Our target is Prp, a ribosomal processing cysteine protease from Erysipelotrichaceae. The site lies along a helical stretch of the protein and the strands beside it, offering both exposed hydrophobic side chains and backbone groups for hydrogen bonding.

Here is the target sequence, which may cover just one domain: MVKVNVKHKENKVISLTMKGHADFAEEGQDLVCAGASSIVVGMMNALGEMAPETCDFLMKKGHVEILVKKVCDHNQILLEALIYQLKTLQETYSQYITIIEQEV

And here is our starting design, an 84-residue minibinder: SSANEFGSPEAYKLGLRLILARIVAERPQLQERLAAYRKQLSGEIRMFQRFKREAGGDRELRQFYQEMIDAARAVRAEVEAAMQ

Co-folded model of the target and the binder:
Amino acid sequence: MVKVNVKHKENKVISLTMKGHADFAEEGQDLVCAGASSIVVGMMNALGEMAPETCDFLMKKGHVEILVKKVCDHNQILLEALIYQLKTLQETYSQYITIIEQEV
Amino acid sequence: SSANEFGSPEAYKLGLRLILARIVAERPQLQERLAAYRKQLSGEIRMFQRFKREAGGDRELRQFYQEMIDAARAVRAEVEAAMQ
Repeated sequence: MVKVNVKHKENKVISLTMKGHADFAEEGQDLVCAGASSIVVGMMNALGEMAPETCDFLMKKGHVEILVKKVCDHNQILLEALIYQLKTLQETYSQYITIIEQEV
Repeated sequence: SSANEFGSPEAYKLGLRLILARIVAERPQLQERLAAYRKQLSGEIRMFQRFKREAGGDRELRQFYQEMIDAARAVRAEVEAAMQ
């Protein structure tokens, strides 16, 4: 299960975390993990190039964090695109990915 | 690590290969799409090289970023081969 947690403040995305582990291999789990991993890495790179120095990143096996230090139009559009892509993946693999959004 | 683990080098590499397979399956603008994807992978490699430098003396984390770099380089080589 890949768990995505999105925190909003005043209708802005201020953080996104992704966590995932599997005790046993299930059919389709590799496709979800592959999709989620390639999507989030591509978006982290886009954030660094199109909105430099506005986000902090943490990535290690099974754990990604994107923290917004300075809200700007570019990082908000990119983060909303990331969320949209993850929701599209969830539509195909709903048993392997969960997305929770909360206002803080 | 395995491809069943989110954020592992194996999952990342599989995801990159699935993207390449999709690009190759599409007929219009193949060379332009391959060139764009090569450029994207080069950017992701530079990002992980930066993360590796910032990891300092954390050997386990540096090895993880190196494996991510190796995964992206392998797929970039496949992209370059497909462009010929």

Nothing here is measured: the structures are computed, and every statement about binding is inferred from them.

At the outset, the binder's opening loop and first helix lie along the target's helical stretch, from Asp30 to Val41. Its second helix covers the target's Val41, Met44 and Asn45, and its third meets Met59 through Lys61. A script chooses mutations in the binder, and we compare each candidate with the incumbent, our best design so far.

We begin with p.Gly7Leu/p.Phe64Tyr. Gly7, in the opening loop, makes only a backbone hydrogen bond to the target's Ser37, while Phe64, in the third helix, rests against the target's Met59, Lys60 and Lys61. If the binder is given this pair, it is predicted to bind better, so we have a new incumbent.

Leu7 keeps the hydrogen bond and adds packing against the target's Ser37, Met59 and Val64. Tyr64 keeps the same partners, and the binder's Met68 loses touch with Met59. Leucine plausibly covers hydrophobic surface that glycine leaves bare, although this candidate alone cannot separate the two mutations.

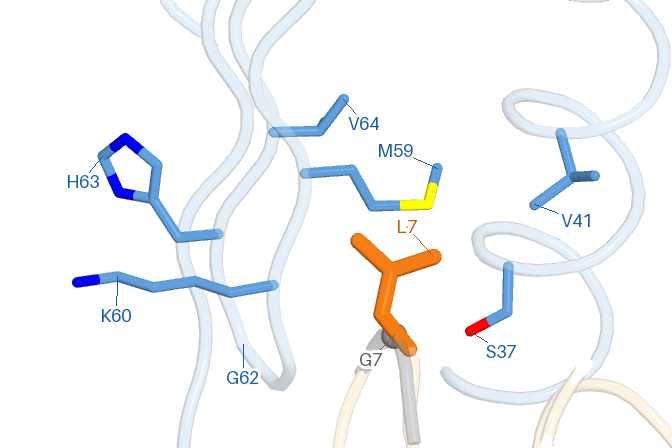
Close-up of p.Gly7Leu, with the old residue gray, the new side chain orange, and target residues including Ser37, Met59 and Val64 blue. Each close-up shows one of several predicted models, with close polar atoms joined by dashes; some don't hold up in repeat predictions, and the text doesn't count them.

Next comes p.Lys13Ala, in the first helix, where the lysine has no steady contact with the target. Here's what it does in the model: it leaves affinity about unchanged, and the incumbent stays. Alanine makes no contact either, so the lysine's charge and length seem dispensable.

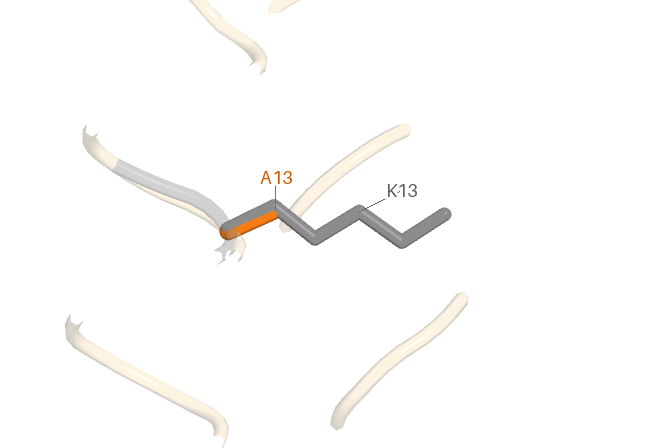
Close-up of p.Lys13Ala, with no target residue near enough to be drawn.

Further along that helix is p.Glu26Ser, replacing a glutamate that is also out of regular contact with the target. Versus the incumbent, this candidate is predicted to bind better, and we carry it forward. Serine stays clear of the target too, so contacts do not explain the gain. An effect on the binder's own shape or charge is possible.

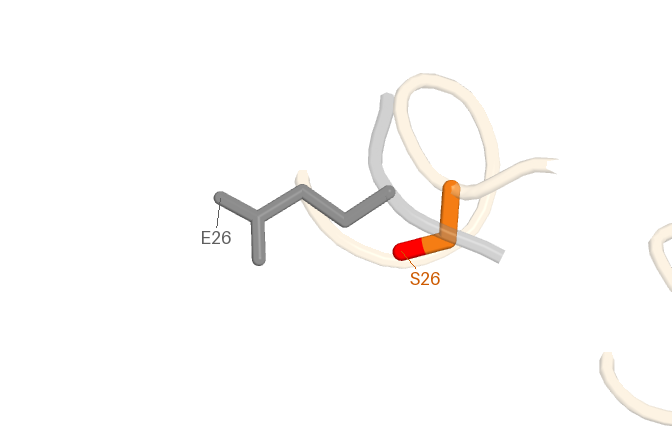
Close-up of p.Glu26Ser, showing no target residues because none is nearby.

Now consider p.Phe6His/p.Leu61Phe. The binder's Phe6 sits among the target's Val2, Met18, Lys19, Gly20, Ala36, Ser37, Val40, Gly62 and Val64, and its backbone hydrogen-bonds to that of Gly62. Leu61, in the third helix, only grazes the target's Met59 and Lys60. Should these mutations be adopted, the target is expected to be held far more weakly, so we set them aside.

His6 retains the Gly62 bond and gains hydrogen bonding to Gly20, but leaves Ala36, Ser37, Val40 and Val64. Phe61 settles against Lys60, and the binder's Asn4 loses its hydrogen bond to the backbone of the target's Asp30. A smaller, polar ring probably suits this largely hydrophobic pocket poorly, though Phe61 may share the responsibility.

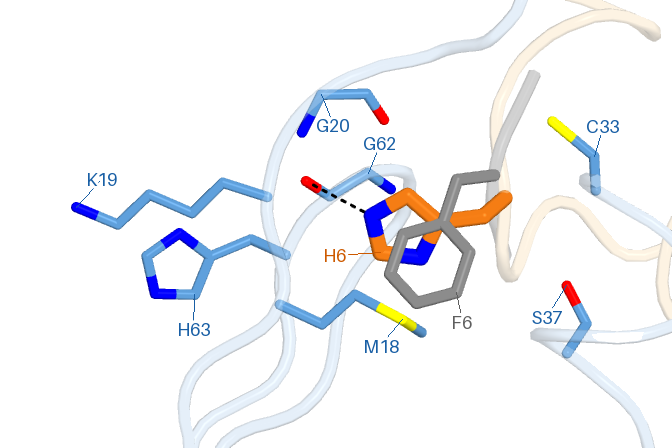
Close-up of p.Phe6His, with target residues including Met18, Gly20, Cys33 and Gly62.

With p.Ser2Pro we move to the tip of the opening loop, where serine has no lasting target contact. Given this mutation, the binder will likely bind no differently, and we keep the incumbent. Proline finds no partner either, and stiffening this end of the chain apparently matters little.

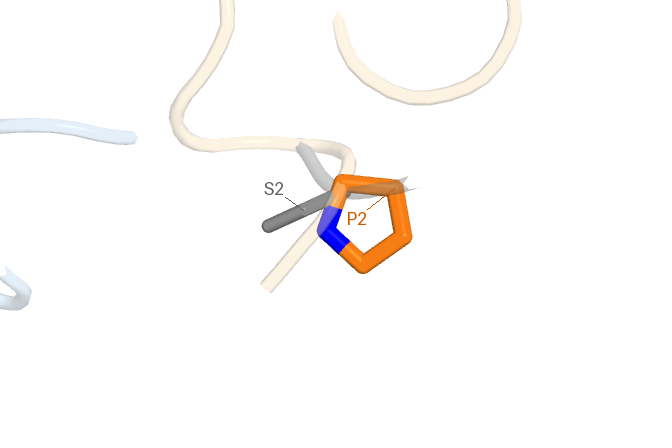
Close-up of p.Ser2Pro, where the target is too distant to be drawn.

Our next candidate is p.Asn4Tyr/p.Gln40Leu. Asn4 leans on the target's Gln29 and makes that hydrogen bond to Asp30, while Gln40, in the second helix, brushes the target's Gly42 and Asn45. Here's what the pair does: it lowers predicted affinity, so it is dropped.

Tyr4 lies against Asp30 without the hydrogen bond, and Leu40 scarcely reaches Asn45. The binder's Leu14 also loses Asp30, and its Arg46 loses a salt bridge to the target's Glu49. Giving up polar interactions for so little packing may be the cost, but we cannot assign it to either mutation.

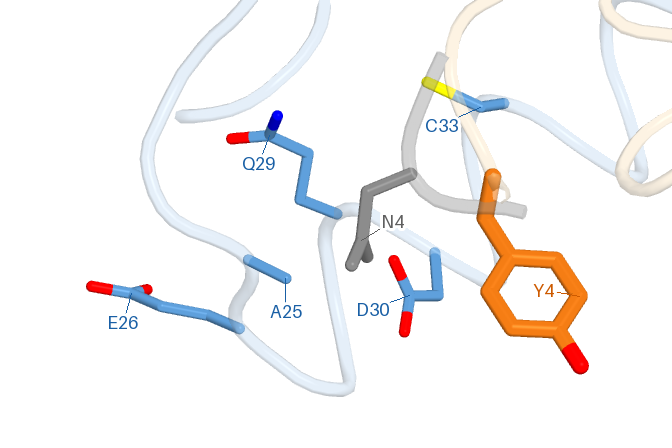
Close-up of p.Asn4Tyr, with target residues including Ala25, Gln29 and Asp30.

Then p.Lys13Ala returns, this time in the design carrying Ser26, where the lysine still does not engage the target. Against the incumbent, it is computed to bind about equally well and is not kept. Alanine again makes no steady contact, which supports reading this position as tolerant.

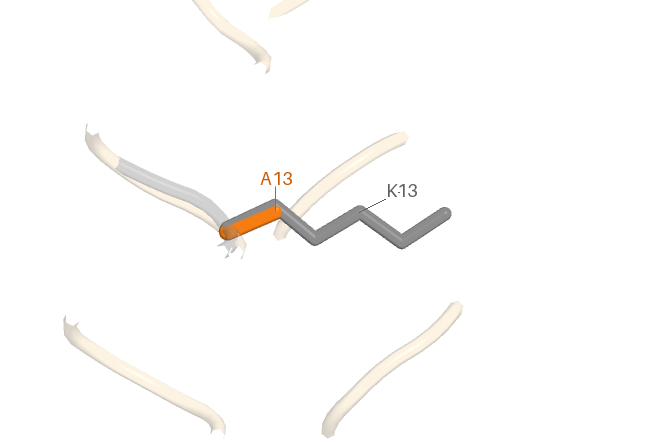
Close-up of p.Lys13Ala in the Ser26 design, with no target residue in range.

In the third helix, p.Arg59Pro replaces a binder arginine that has no regular partner on the target. Should it be adopted, the predicted hold on the target is about as tight, so the incumbent stands. Proline is likewise off the interface. It often disrupts helices, but may be tolerated here because it falls near the start of one.

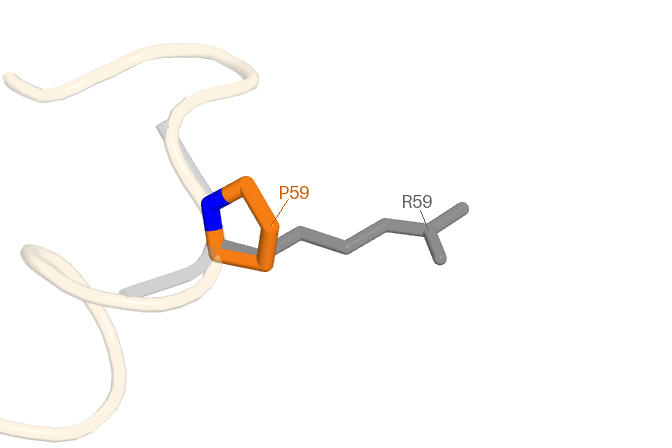
Close-up of p.Arg59Pro, with no target residue close enough to appear.

In the same helix we have p.Gln63Glu, at a glutamine that does not consistently touch the target. If the binder receives this mutation, it is expected to bind much as before, and we leave it behind. The new negative charge finds no partner. The binder's Ser1 does pick up contact with the target's Lys61, with no evident benefit.

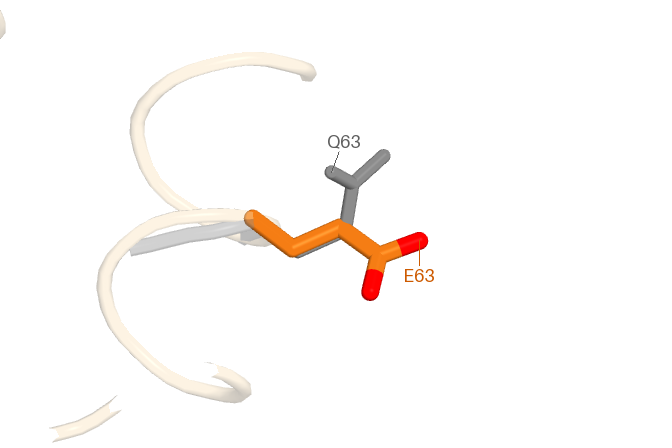
Close-up of p.Gln63Glu, which has no target residue near enough to show.

Over in the second helix, p.Ser42Glu changes a serine with no stable target contact. What does it do? It keeps predicted affinity about level, and the incumbent remains. Glutamate makes no contact either, presumably leaving its charge exposed to water.

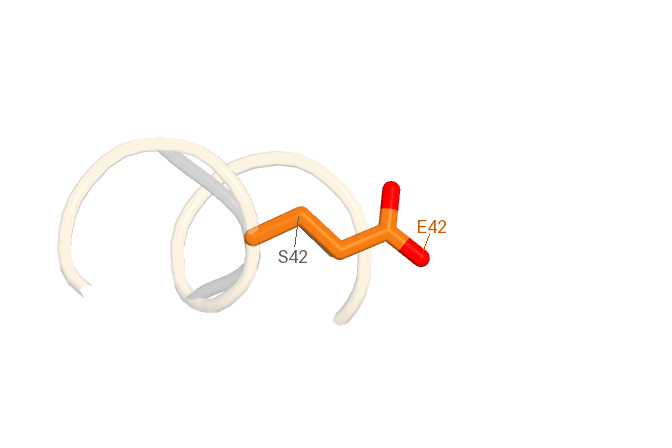
Close-up of p.Ser42Glu, with the target out of drawing range.

Back in the first helix, p.Leu14Phe alters a leucine that lies against the target's Asp30 and Ala34. Versus the incumbent, this candidate binds about equally well in the model, so leucine stays. Phenylalanine keeps both partners and reaches the target's Leu31 as well. There seems to be room for either hydrophobic side chain, with little reward for the larger one.

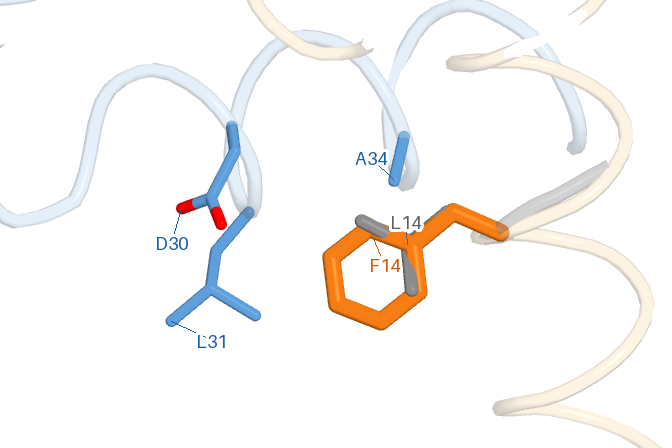
Close-up of p.Leu14Phe beside the target's Asp30, Leu31 and Ala34.

Now take p.Glu5Gln/p.Leu7Phe, both in the opening loop. Glu5 just skims the target's Cys33 and Lys61. Leu7 has its backbone bond to Ser37 and nestles against the target's Ser37, Met59, His63 and Val64. With this pair adopted, the target is predicted to be held more weakly, and we keep the incumbent.

Gln5 rests on Lys61. Phe7 keeps the backbone bond, loses His63, and extends to Met18, Val40 and Gly62, all partners of the binder's Phe6. Phe6 in turn leaves Met18, Lys19 and Gly20 for Val32 and Cys33, while Asn4 gains packing on Asp30. The two rings appear to compete for one pocket, although removing the negative charge near Lys61 could also contribute.

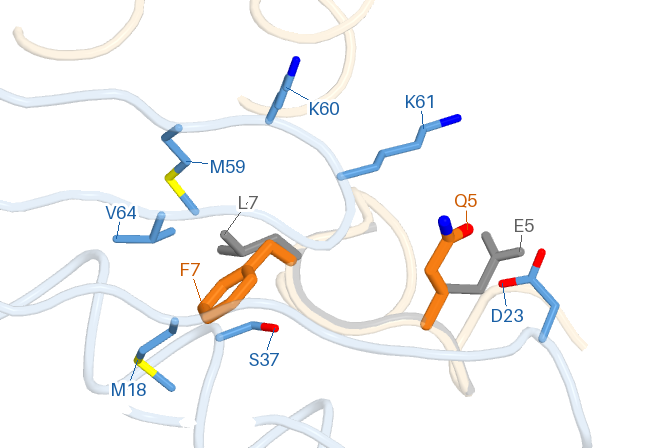
Close-up of p.Glu5Gln/p.Leu7Phe, with target residues including Met18, Ser37, Met59, Lys61 and Val64.

The pair p.Ala3Thr/p.Gly15Gln enlarges two small residues. Ala3, in the loop, lightly touches the target's Gln29, Asp30 and Cys33, and Gly15, in the first helix, is just within reach of the target's Ala34 and Ser38. Given these mutations, the binder will likely bind far worse, so neither is kept.

Thr3 remains a glancing contact, but Gln15 presses against Ala34, Gly35 and Ser38. The binder's Asn4 loses both Gln29 and its hydrogen bond to Asp30. Glutamine may wedge the helices apart, though threonine, right beside Asn4, could disturb the loop too.

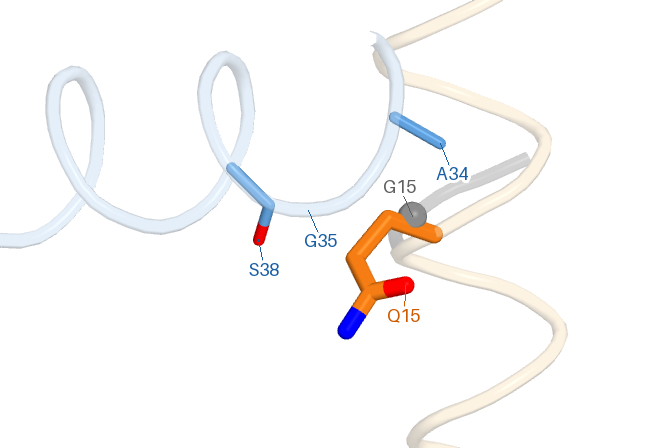
Close-up of p.Gly15Gln against the target's Ala34, Gly35 and Ser38.

We turn to p.Arg27Gly, in the loop following the first helix, where arginine has no persistent target contact. Here's what it does: it raises predicted affinity, and this candidate becomes the incumbent. Glycine makes no contact either, so the interface offers no explanation. Perhaps its flexible backbone eases the turn between helices.

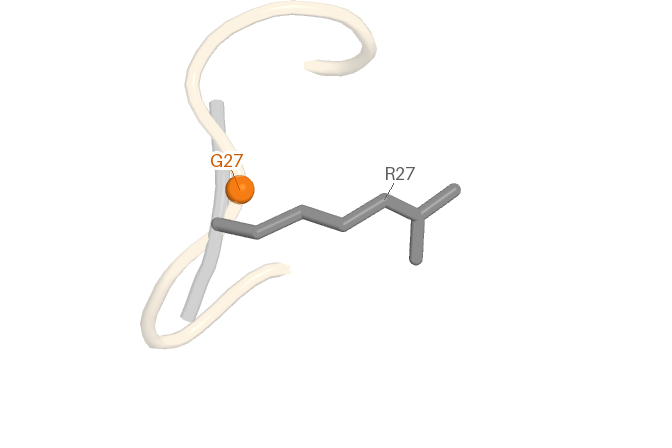
Close-up of p.Arg27Gly, with no target residue nearby to draw.

Next is p.Phe51Leu, in the second helix, where the ring sits against the target's Met44 and Phe57. Compared with the incumbent, it is expected to bind about equally well, and phenylalanine stays. Leucine loses steady contact with the target altogether, and the binder's Leu7 slips away from His63. These contacts seem to contribute less than their appearance suggests.

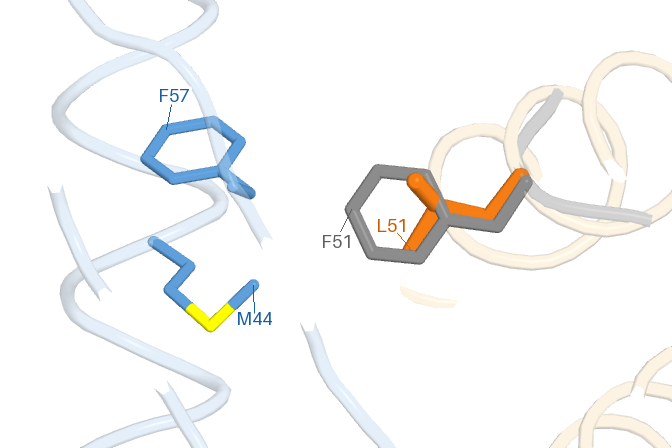
Close-up of p.Phe51Leu near the target's Met44 and Phe57.

With p.Gly15Pro we revisit the glycine that grazes the target's Ala34 and Ser38, now changing it alone. Should proline be adopted, the modelled hold on the target is far weaker, so glycine remains.

Pro15 pushes against both residues. The binder's Phe51 gains Met59, but Asn4 loses its Asp30 hydrogen bond, Leu7 loses His63, and Ala11 loses Cys33. Proline may distort the helix, yet the similar result with glutamine suggests a shared problem: too little room for a larger residue.

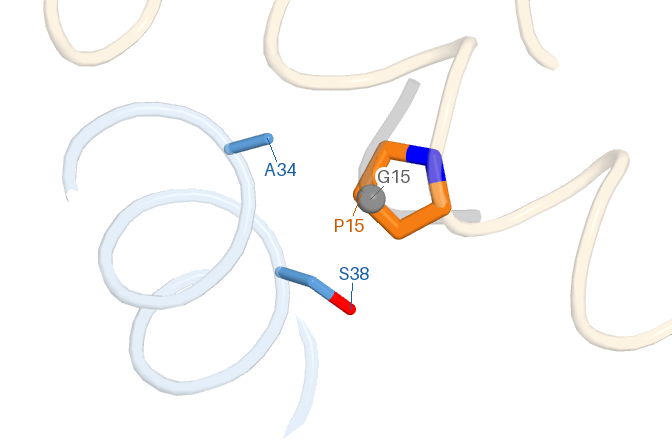
Close-up of p.Gly15Pro facing the target's Ala34 and Ser38.

Now p.Tyr64Phe restores the original residue where tyrosine lies across the target's Met59, Lys60 and Lys61. If the binder is given this mutation, it will likely bind no differently, and the incumbent keeps its tyrosine. Phenylalanine has the same partners, although Leu7 loses His63. The hydroxyl therefore seems unimportant, which points to Leu7 as the likely source of our first candidate's gain.

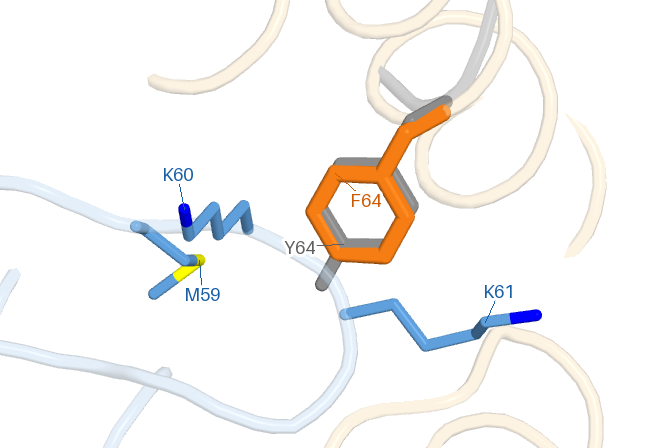
Close-up of p.Tyr64Phe alongside the target's Met59, Lys60 and Lys61.

That leaves p.Gly7Leu/p.Glu26Ser/p.Arg27Gly/p.Phe64Tyr as our best design. It is predicted to bind far better than the starting one, and its interface is modelled with confidence.

Its sequence is: SSANEFLSPEAYKLGLRLILARIVASGPQLQERLAAYRKQLSGEIRMFQRFKREAGGDRELRQYYQEMIDAARAVRAEVEAAMQ

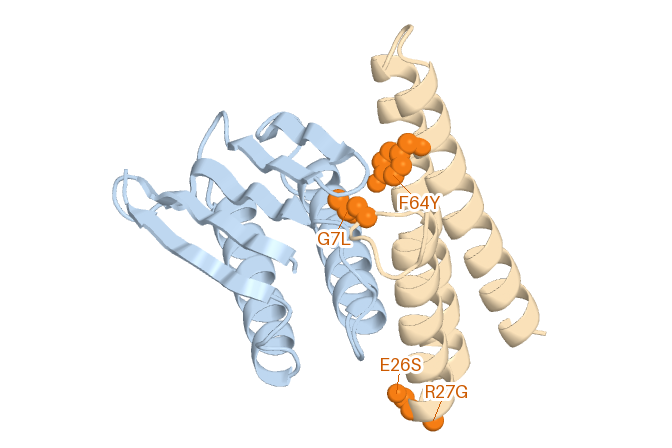
The whole final complex, with the target pale blue, the binder pale orange, and side chains that differ from the start as orange spheres.

So what does this target want from a binder? The predictions favor an opening loop with phenylalanine at position 6, filling the pocket around the target's Met18, Val40 and Val64, and a medium-sized hydrophobic leucine at 7. Their backbones bond to Gly62 and Ser37. They also favor retaining Asn4, whose hydrogen bond to Asp30 disappears in every candidate predicted to bind far worse, and glycine at 15, where the helices approach closely.

The binder's Tyr12, Glu44, Met47 and Phe48 cover the target's Val41, Met44 and Asn45, Tyr65 bonds to the backbone of Met59, and Glu5 and Arg46 form salt bridges with Lys61 and Glu49. None of these is tested alone. Binder position 64 accepts either phenylalanine or tyrosine, while 14 and 51 accept leucine or phenylalanine. Away from the interface, the predictions favor Ser26 and Gly27, for reasons the contacts do not reveal.

What they discourage most clearly is proline at 15. With the caution that these come from paired mutations, they also argue against glutamine there, a polar ring at 6, a second ring at 7, and tyrosine at 4. On this surface, added contact appears to help only when it leaves the opening loop properly seated.